The target site is a helical surface crowded with positive charge. Arginines and a lysine stand beside oily and aromatic side chains, with a few acidic residues among them. A small binder has to bury enough greasy surface to hold on, yet also answer the charges at the edge of that contact. Side chains that do one job can easily interfere with the other.

The target is a periplasmic protein from Vitreoscilla, and the sequence shown may be one domain of it. The binder is a 67-residue minibinder made of three helices. Every structure and every effect on binding reported here is computed, and none has been measured in an experiment.

Target sequence: MGSVMIPTLKKTTLGCVLFVSFFACMQTAHAVGMNCNTSQLGLTPTQKNQLRQLRHEYRTLRDDMTRKKPSAATARRDLVQILMQDDFNDHAARQYVSQKYLYNAELDMQDLRMQHYFFKVLTPQQKQQWLSQCQ

Starting binder sequence: DDDDDDELFILFLWFQFARIKRLVSENPGDEEVRERARRIFQELYDYAKRRDDELAEEIKAALEALA

Structure prediction before any mutation:
């Protein structure tokens, strides 16, 4: 959740403003590894069943998004057509550019939704542990 | 029983992969972010191979995009 967008290319500022004590950032890279798996949260059997159902829903979602992904062949054809025309077609170009961004935005939104459902399964203590050890 | 934990672990890996991809996209041109993402993607890939082919393929593609 520390993905705050600093306006302008200020990569060191993102780390400098409120994250000076982020020396643990390198340690959180290690925490993203094995220390952040769900077995460390002390999940109950009921919680495991809920997350198993969520895993199936997530897989269905991913399959659905794959079917909606713009085909590389179609995207290349559209690009070539835009480039080969005598005049620049603003409408076609906007559609071409927007289509790939809209797909990626929808994918990101659905991933965030699934992460939210994951958090709803957790107790307040488990949420706190996950955030402190996996961020 | 024990395989249930592997499935839940894969769900966790997908969530982490999505979060790091977002971090990269929100910080274009930030070399420190790219290097951090590369290291994390490698760790995720090492766990994902042999467990979830789709996740492993997507992480590998993300690593190649960062090269």
């Amino acid at each position: 959740m520390g993905s705050v967008m600093i306006p302008t290319l200020k990569k060191t500022t993102l780390g400098c403003v409120l994250f000076v004590s982020f020396f643990a950032c390198m340690q959180t890279a290690h925490a993203v590894g094995m220390n952040c798996n769900t077995s460390q949260l002390g999940l109950t059997p009921t919680q495991k069943n809920q997350l198993r159902q969520l895993r199936h829903e997530y897989r269905t979602l991913r399959d659905d998004m794959t079917r909606k992904k713009p085909s590389a062949a179609t995207a290349r054809r559209d690009l070539v057509q835009i480039l080969m025309q005598d005049d620049f077609n603003d409408h076609a170009a906007r559609q071409y550019v927007s289509q790939k961004y809209l797909y990626n935005a929808e994918l990101d939104m659905q991933d965030l939704r699934m992460q939210h459902y994951f958090f709803k399964v957790l107790t307040p203590q488990q949420k706190q542990q996950w955030l402190s050890q996996c961020q | 029983d024990d395989d249930d934990d592997d499935e839940l672990f894969i769900l966790f890996l997908w969530f982490q992969f999505a979060r790091i991809k977002r971090l990269v996209s929100e910080n274009p041109g930030d070399e420190e972010v790219r290097e951090r993402a590369r290291r994390i993607f490698q760790e995720l890939y090492d766990y994902a191979k042999r467990r979830d082919d789709e996740l492993a393929e997507e992480i590998k593609a993300a690593l190649e995009a960062l090269a």

In the starting model, helix 1 of the binder supplies most of the interface. Its L8, L11, F12, W14 and F15 lie against target residues that include L51, L54, R55, Y58, R62, M114, F118 and W130. Acidic binder residues pair with basic target ones: D4 with R52, D5 with K48, D52 with R55 and E58 with R62. Two like-charge approaches stand out, binder K21 near target R62 and binder E54 near target D63. Each design below is compared with the reference, meaning the best design so far, which at first is the starting binder.

The first design carries the substitution I10W. I10 sits on helix 1 of the binder and makes only slight contact with target R55. Here I10W is predicted to keep binding steady, and the reference stays as it is. The new indole covers target R55, Y58 and R59, and binder E7 gains a salt bridge with target R52, while binder D52 loses its salt bridge with target R55. A plausible reading is that the added aromatic contact and the lost charge pair roughly offset each other.

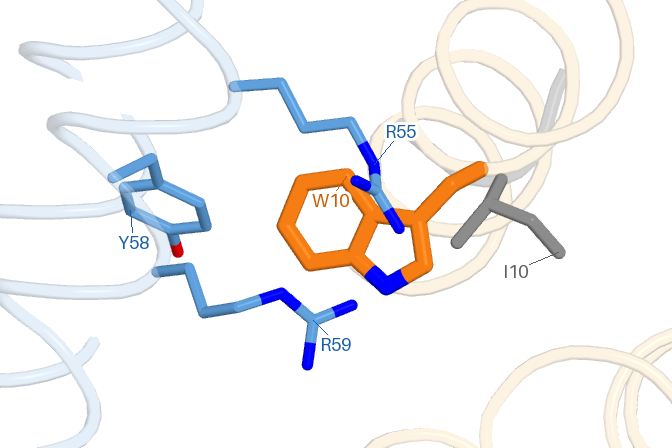
Close-up of I10W, with the old side chain in gray, the new one in orange and target residues R55, Y58 and R59 in blue. In every panel, a dashed line is a polar contact in that particular model; the text counts only contacts that most of the models share.

The next design makes the substitution F15I, further along helix 1. F15 rests on target M114, Q115 and F118. The F15I variant is predicted to bind the target more avidly than the reference, and it becomes the new reference. I15 keeps all three contacts and adds target W130, as the binder settles into a somewhat different pose. In that pose binder K21 pairs with target D111, and binder D52 with target R59. The smaller, branched side chain probably suits this greasy pocket better than a bulky ring, though the shift in pose may contribute as well.

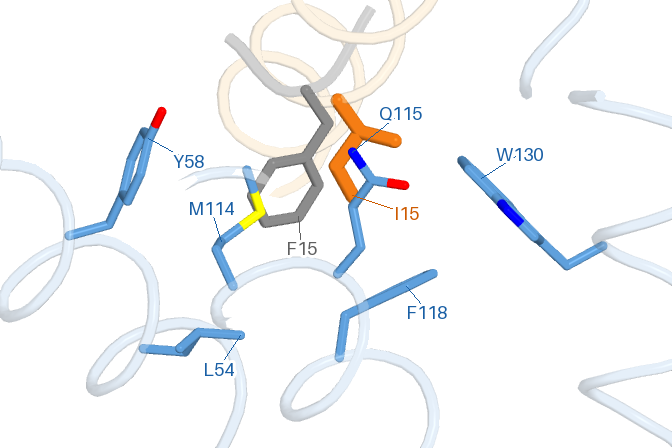
Close-up of F15I with target residues L54, Y58, M114, Q115, F118 and W130.

Let's talk about R19N. R19 lies near the end of helix 1 and contacts target Q135 with its long, charged side chain. The substitution is predicted to help binding to the target, and N19 is carried forward in the new reference. N19 forms hydrogen bonds with target Q115 and Q135, and binder K21 no longer sits close to target R62. The likely reason is a match in polarity: a short amide faces two amides, where a positive charge had no acidic partner among its listed contacts.

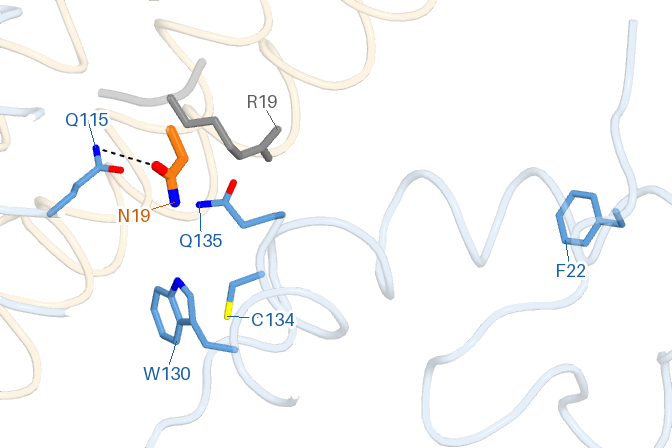
Close-up of R19N with target residues F22, Q115, W130, C134 and Q135.

D52W changes a loop residue of the binder. D52 forms a salt bridge with target R55. Here D52W is predicted to lower binding, so D52 is kept. W52 lies against target R59 instead, and binder W14 gains a hydrogen bond to target D111 and contact with M114. Against that, the binder's E7 loses its salt bridge with target R55, and its E54 loses the one with target R62. Replacing an acid with a neutral ring beside arginines probably gives up more charge pairing than the aromatic contact returns.

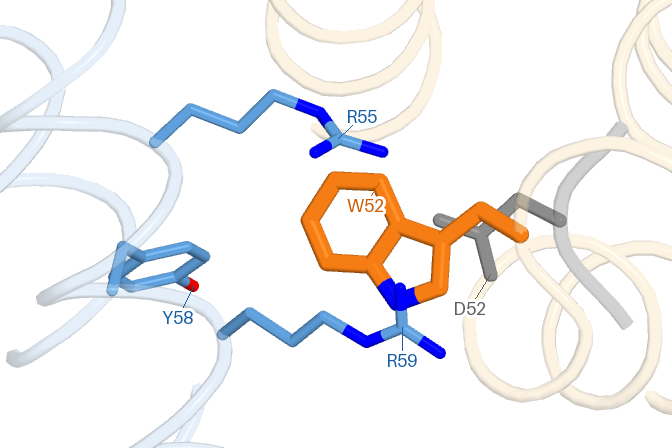
Close-up of D52W with target residues R55, Y58 and R59.

The next design combines two substitutions on helix 1, D3K and A18I. D3 has no lasting contact with the target, while A18 touches target D111. The D3K, A18I variant is predicted to bind the target more avidly than the reference, and both changes are carried forward. K3 still makes no lasting contact. I18 stays against target D111, the pose shifts, and binder N19 now also rests on target Q135. The larger side chain at position 18 may fill space that alanine left open, but the two changes were made together, so neither can be given the credit.

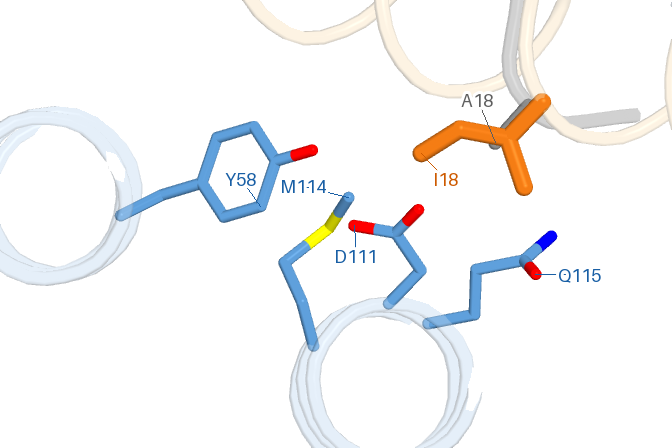
Close-up of A18I with target residues Y58, D111, M114 and Q115.

Let's talk about I10L. In the current reference, I10 rests on target R55, and the substitution exchanges one greasy side chain for another of the same size but different branching. It is predicted to hurt binding to the target, so I10 stays. L10 still rests on target R55. The pose shifts, binder F12 picks up target L51, and binder R22 loses a hydrogen bond to target Q115. The contacts at position 10 itself do not explain the drop; a poorer fit of the leucine shape is possible but unproven.

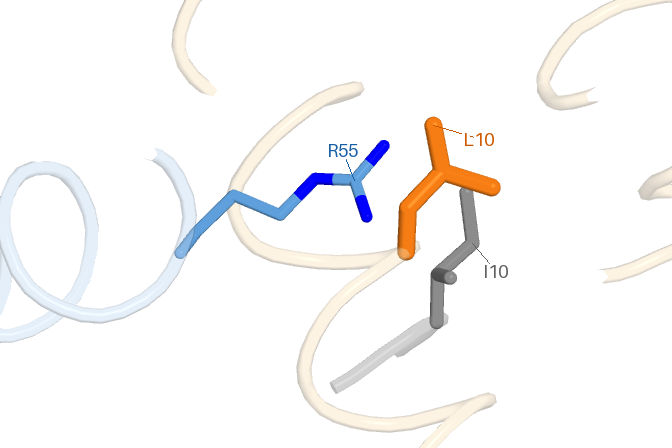
Close-up of I10L with target residue R55.

E7S replaces an acid on helix 1 with a small polar residue. E7 forms salt bridges with target R55 and R59. Here E7S is predicted to lower binding, and the reference is unchanged. S7 only grazes target R55, and the pose shifts. Both salt bridges are gone, which may contribute to the drop, although the contacts alone cannot show how much.

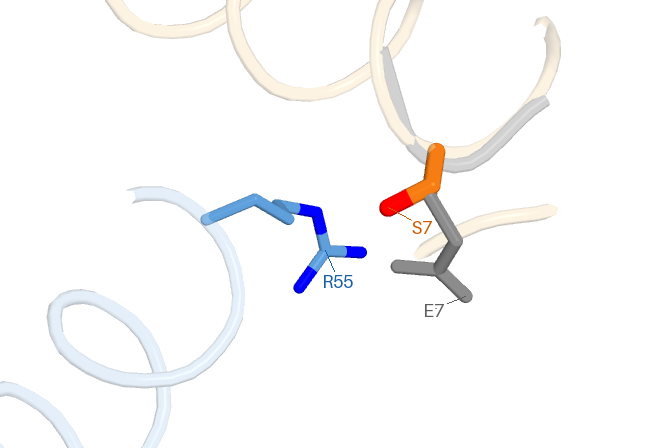
Close-up of E7S with target residue R55, the old binder laid onto the new pose.

The following design pairs E7S with R36E. E7 again starts with its salt bridges to target R55 and R59, while R36, on helix 2, has no lasting contact with the target. The E7S, R36E variant is predicted to bind the target less avidly than the reference, and neither change is kept. S7 again only grazes target R55, whereas E36 now reaches target M34. Binder L11 gains target L54, and binder F12 loses target W130. E7S alone is also predicted to weaken binding, so the new contact at position 36 does not appear to rescue it.

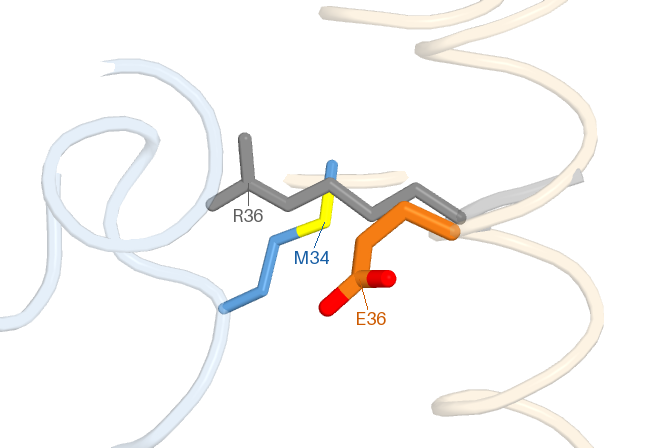
Close-up of R36E, from the design that also carries E7S, with target residue M34 and the old binder laid onto the new pose.

Let's talk about R36E on its own, with E7 left in place. R36 has no lasting contact with the target to lose. The substitution is not predicted to change binding to the target, and R36 remains in the reference. E36 lies against target H30 in a shifted pose, and binder Q16 gains contact with target C36. Reversing the charge matters little here, probably because position 36 sits at the margin of the interface.

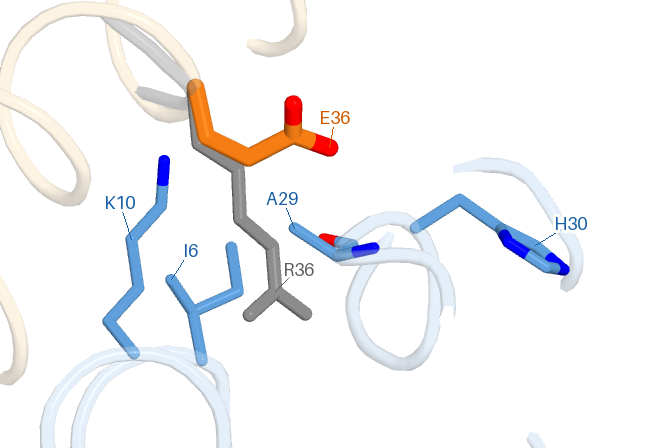
Close-up of R36E with target residues I6, K10, A29 and H30, the old binder laid onto the new pose.

E7A returns to the acid that pairs with target R55 and R59, this time trimming it to a methyl group. Here E7A is predicted to hold binding steady, and the reference keeps E7. A7 makes only marginal contact with target R55, the pose shifts, and the binder's F12 and Q16 gain target L51 and C36 respectively. Alanine gives up the same salt bridges as serine, so their loss cannot by itself account for the weaker prediction with E7S. The contacts do not settle why the two differ.

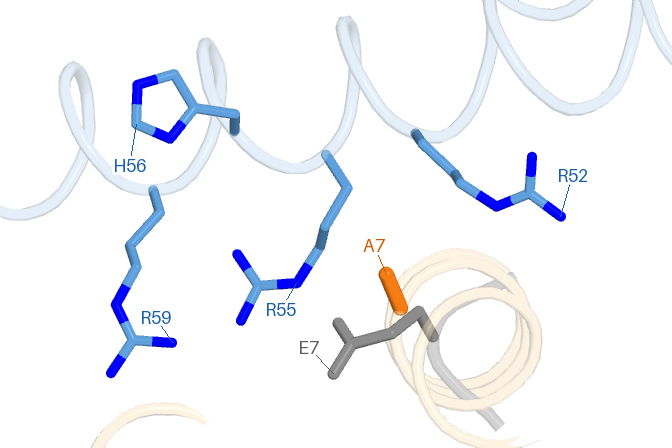
Close-up of E7A with target residues R52, R55, H56 and R59.

L8F enlarges a greasy residue on helix 1. L8 rests on target K48, L51 and R52. The L8F variant is predicted to bind the target less avidly than the reference, so L8 is retained. F8 keeps those three contacts and adds target L43, while binder L11 and F12 also gain greasy neighbours. The pose shifts, however, and binder R22 loses its hydrogen bond to target Q115. A longer list of contacts does not guarantee tighter predicted binding; the bulkier ring may simply fit less well in this space.

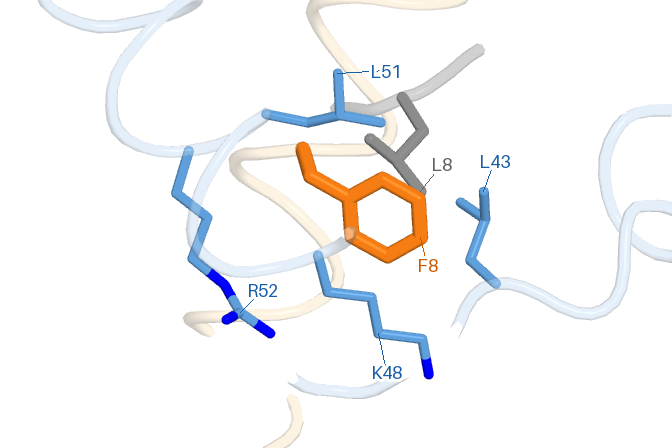
Close-up of L8F with target residues L43, K48, L51 and R52.

Let's talk about E43A. E43, on helix 2, lies against target M34. The substitution is predicted to leave binding to the target unchanged, and E43 stays in the reference. A43 has only slight contact with target V32. The carboxylate had no charged partner on the target, which probably explains why removing it costs so little.

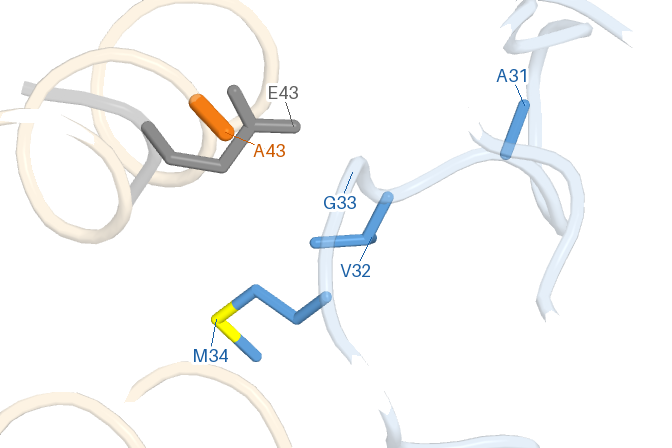
Close-up of E43A with target residues A31, V32, G33 and M34.

W14M exchanges the large aromatic residue in the middle of helix 1 for a flexible, greasy one. W14 rests on target Y58 and R62. Here W14M is predicted to lower binding by a large margin, and W14 is kept. M14 retains target Y58 but loses R62. The pose shifts: binder D52 and E54 gain salt bridges with target R59, but binder E7 loses its pairing with target R55, and R22 its hydrogen bond to target Q115. Methionine probably cannot replace the broad aromatic face that tryptophan offers to both a tyrosine and an arginine.

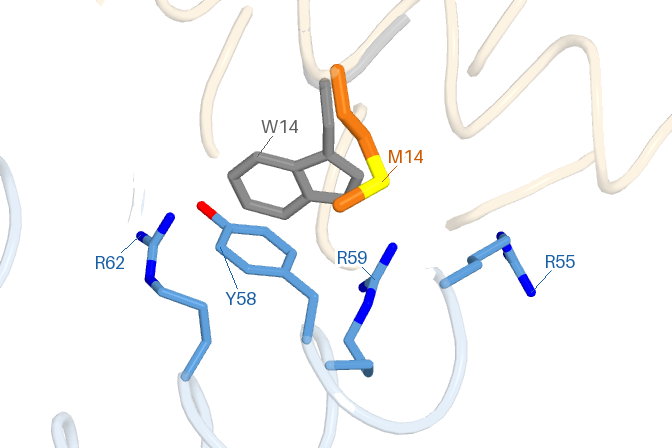
Close-up of W14M with target residues R55, Y58, R59 and R62.

I18L revisits position 18, where I18 sits against target D111. The I18L variant is predicted to bind the target about as well as the reference, which keeps isoleucine. L18 contacts both target D111 and Q115 in a shifted pose. The two side chains match in size and greasiness, so this position probably tolerates either shape.

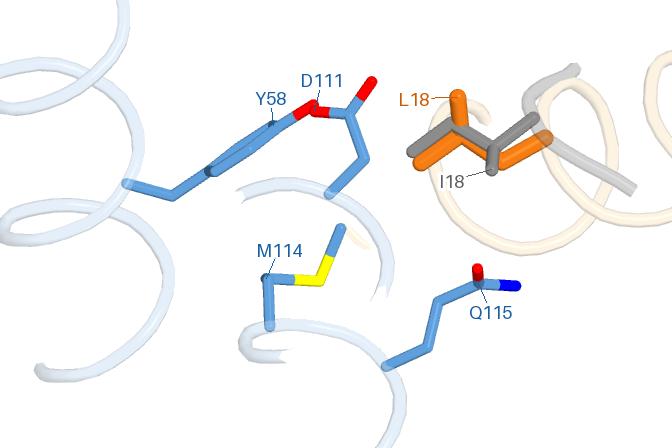
Close-up of I18L with target residues Y58, D111, M114 and Q115.

Let's talk about F12Y, which adds a hydroxyl to an aromatic ring on helix 1. F12 rests on target T38, F118 and W130. The substitution is not predicted to change binding to the target, and F12 stays. The side chain of Y12 forms a hydrogen bond to the backbone of target C36 and lies against C36, N37 and W130, losing T38 and F118 as the pose shifts. The new polar contact probably makes up for the greasy ones given up.

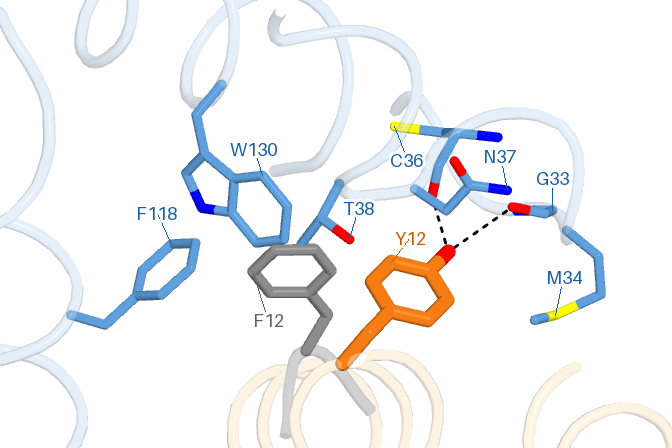
Close-up of F12Y with target residues G33, M34, C36, N37, T38, F118 and W130.

L44M alters a greasy residue on helix 2. L44 touches target M34. Here L44M is predicted to keep binding steady, and L44 remains. M44 has no lasting contact with the target. Elsewhere binder F12 gains target L43 and L51, while the binder's N19 and R22 both lose hydrogen bonds to target Q115. Contacts gained and lost across the shifted pose may balance, and L44 itself seems to contribute little.

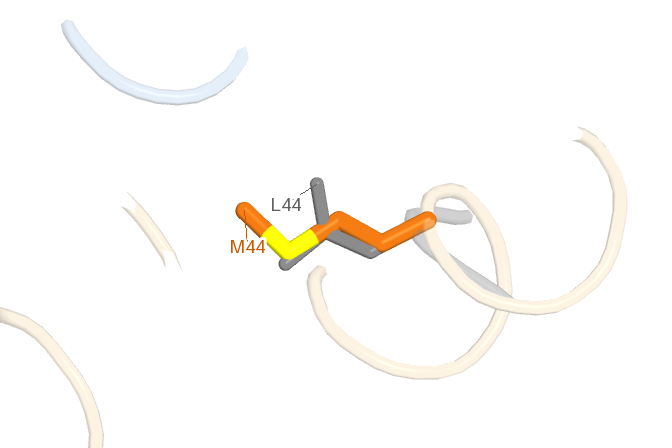
Close-up of L44M, the old binder laid onto the new pose, with no target residue near enough to be drawn.

E7R reverses the charge at position 7, where E7 pairs with target R55 and R59. The E7R variant is predicted to bind the target much less avidly than the reference, and E7 is retained. The model does not place this variant reliably, so there are no new contacts to interpret. Repulsion is the likely problem, since the substitution brings a positive side chain to a cluster of target arginines.

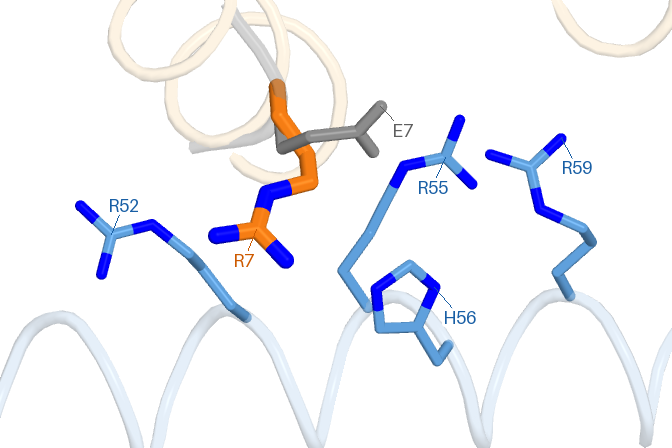
Close-up of E7R with target residues R52, R55, H56 and R59, the variant laid onto the earlier design's pose.

Let's talk about E54Q. E54, on helix 3, contacts target R62 and forms a salt bridge with it, but also sits close to the like-charged target D63. The substitution is predicted to leave binding to the target unchanged, and E54 stays. Q54 still rests on target R62 and makes a hydrogen bond to target D63. Losing the charge gives up a salt bridge but also relieves a repulsion, and the two effects probably offset each other.

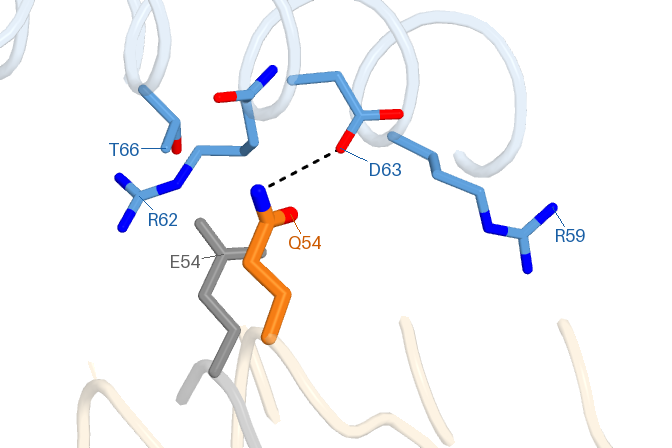
Close-up of E54Q with target residues R59, R62, D63 and T66.

The best design overall is therefore the reference reached with D3K and A18I, which also carries F15I and R19N. It is predicted to bind far better than the starting binder.

Final binder sequence: DDKDDDELFILFLWIQFINIKRLVSENPGDEEVRERARRIFQELYDYAKRRDDELAEEIKAALEALA

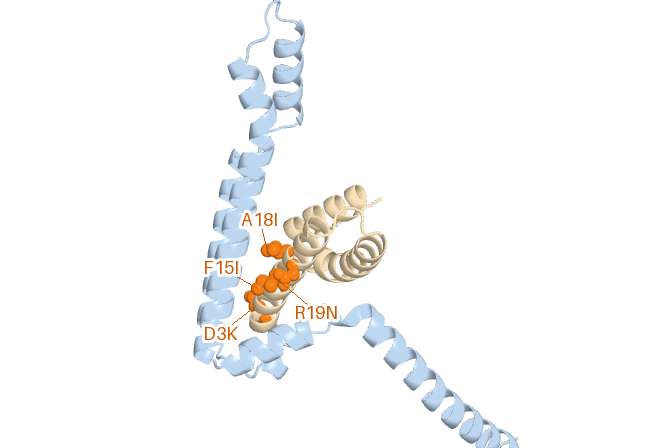
The whole final complex, with the target in pale blue, the binder in pale orange and the side chains that differ from the start shown as orange spheres.

Taken together, the predictions favor a binder whose first helix carries the interface. Position 14 calls for a broad aromatic side chain over target Y58 and R62; tryptophan serves, and methionine is a poor substitute. Position 15 favors compact isoleucine over phenylalanine, against target M114, F118 and W130. Position 8 favors leucine over the larger phenylalanine, and position 12 accepts either phenylalanine or tyrosine. At position 10, isoleucine is favored over leucine, while tryptophan matched it in the starting binder. Position 18 accepts isoleucine or leucine, but the gain over alanine came together with D3K and remains unassigned.

Polar positions need a matching partner. Asparagine at position 19 suits target Q115 and Q135 better than arginine does. Facing the target's arginines, an acid is favored over tryptophan at position 52, and either glutamate or glutamine serves at position 54. Position 7 accepts glutamate or alanine, does less well with serine for reasons the contacts leave open, and should not carry a positive charge. On helix 2, the single changes tried at positions 36, 43 and 44 make little predicted difference. What to avoid, then, is added positive charge beside the arginine cluster, the loss of the tryptophan at position 14, and extra bulk where a smaller greasy side chain already fits.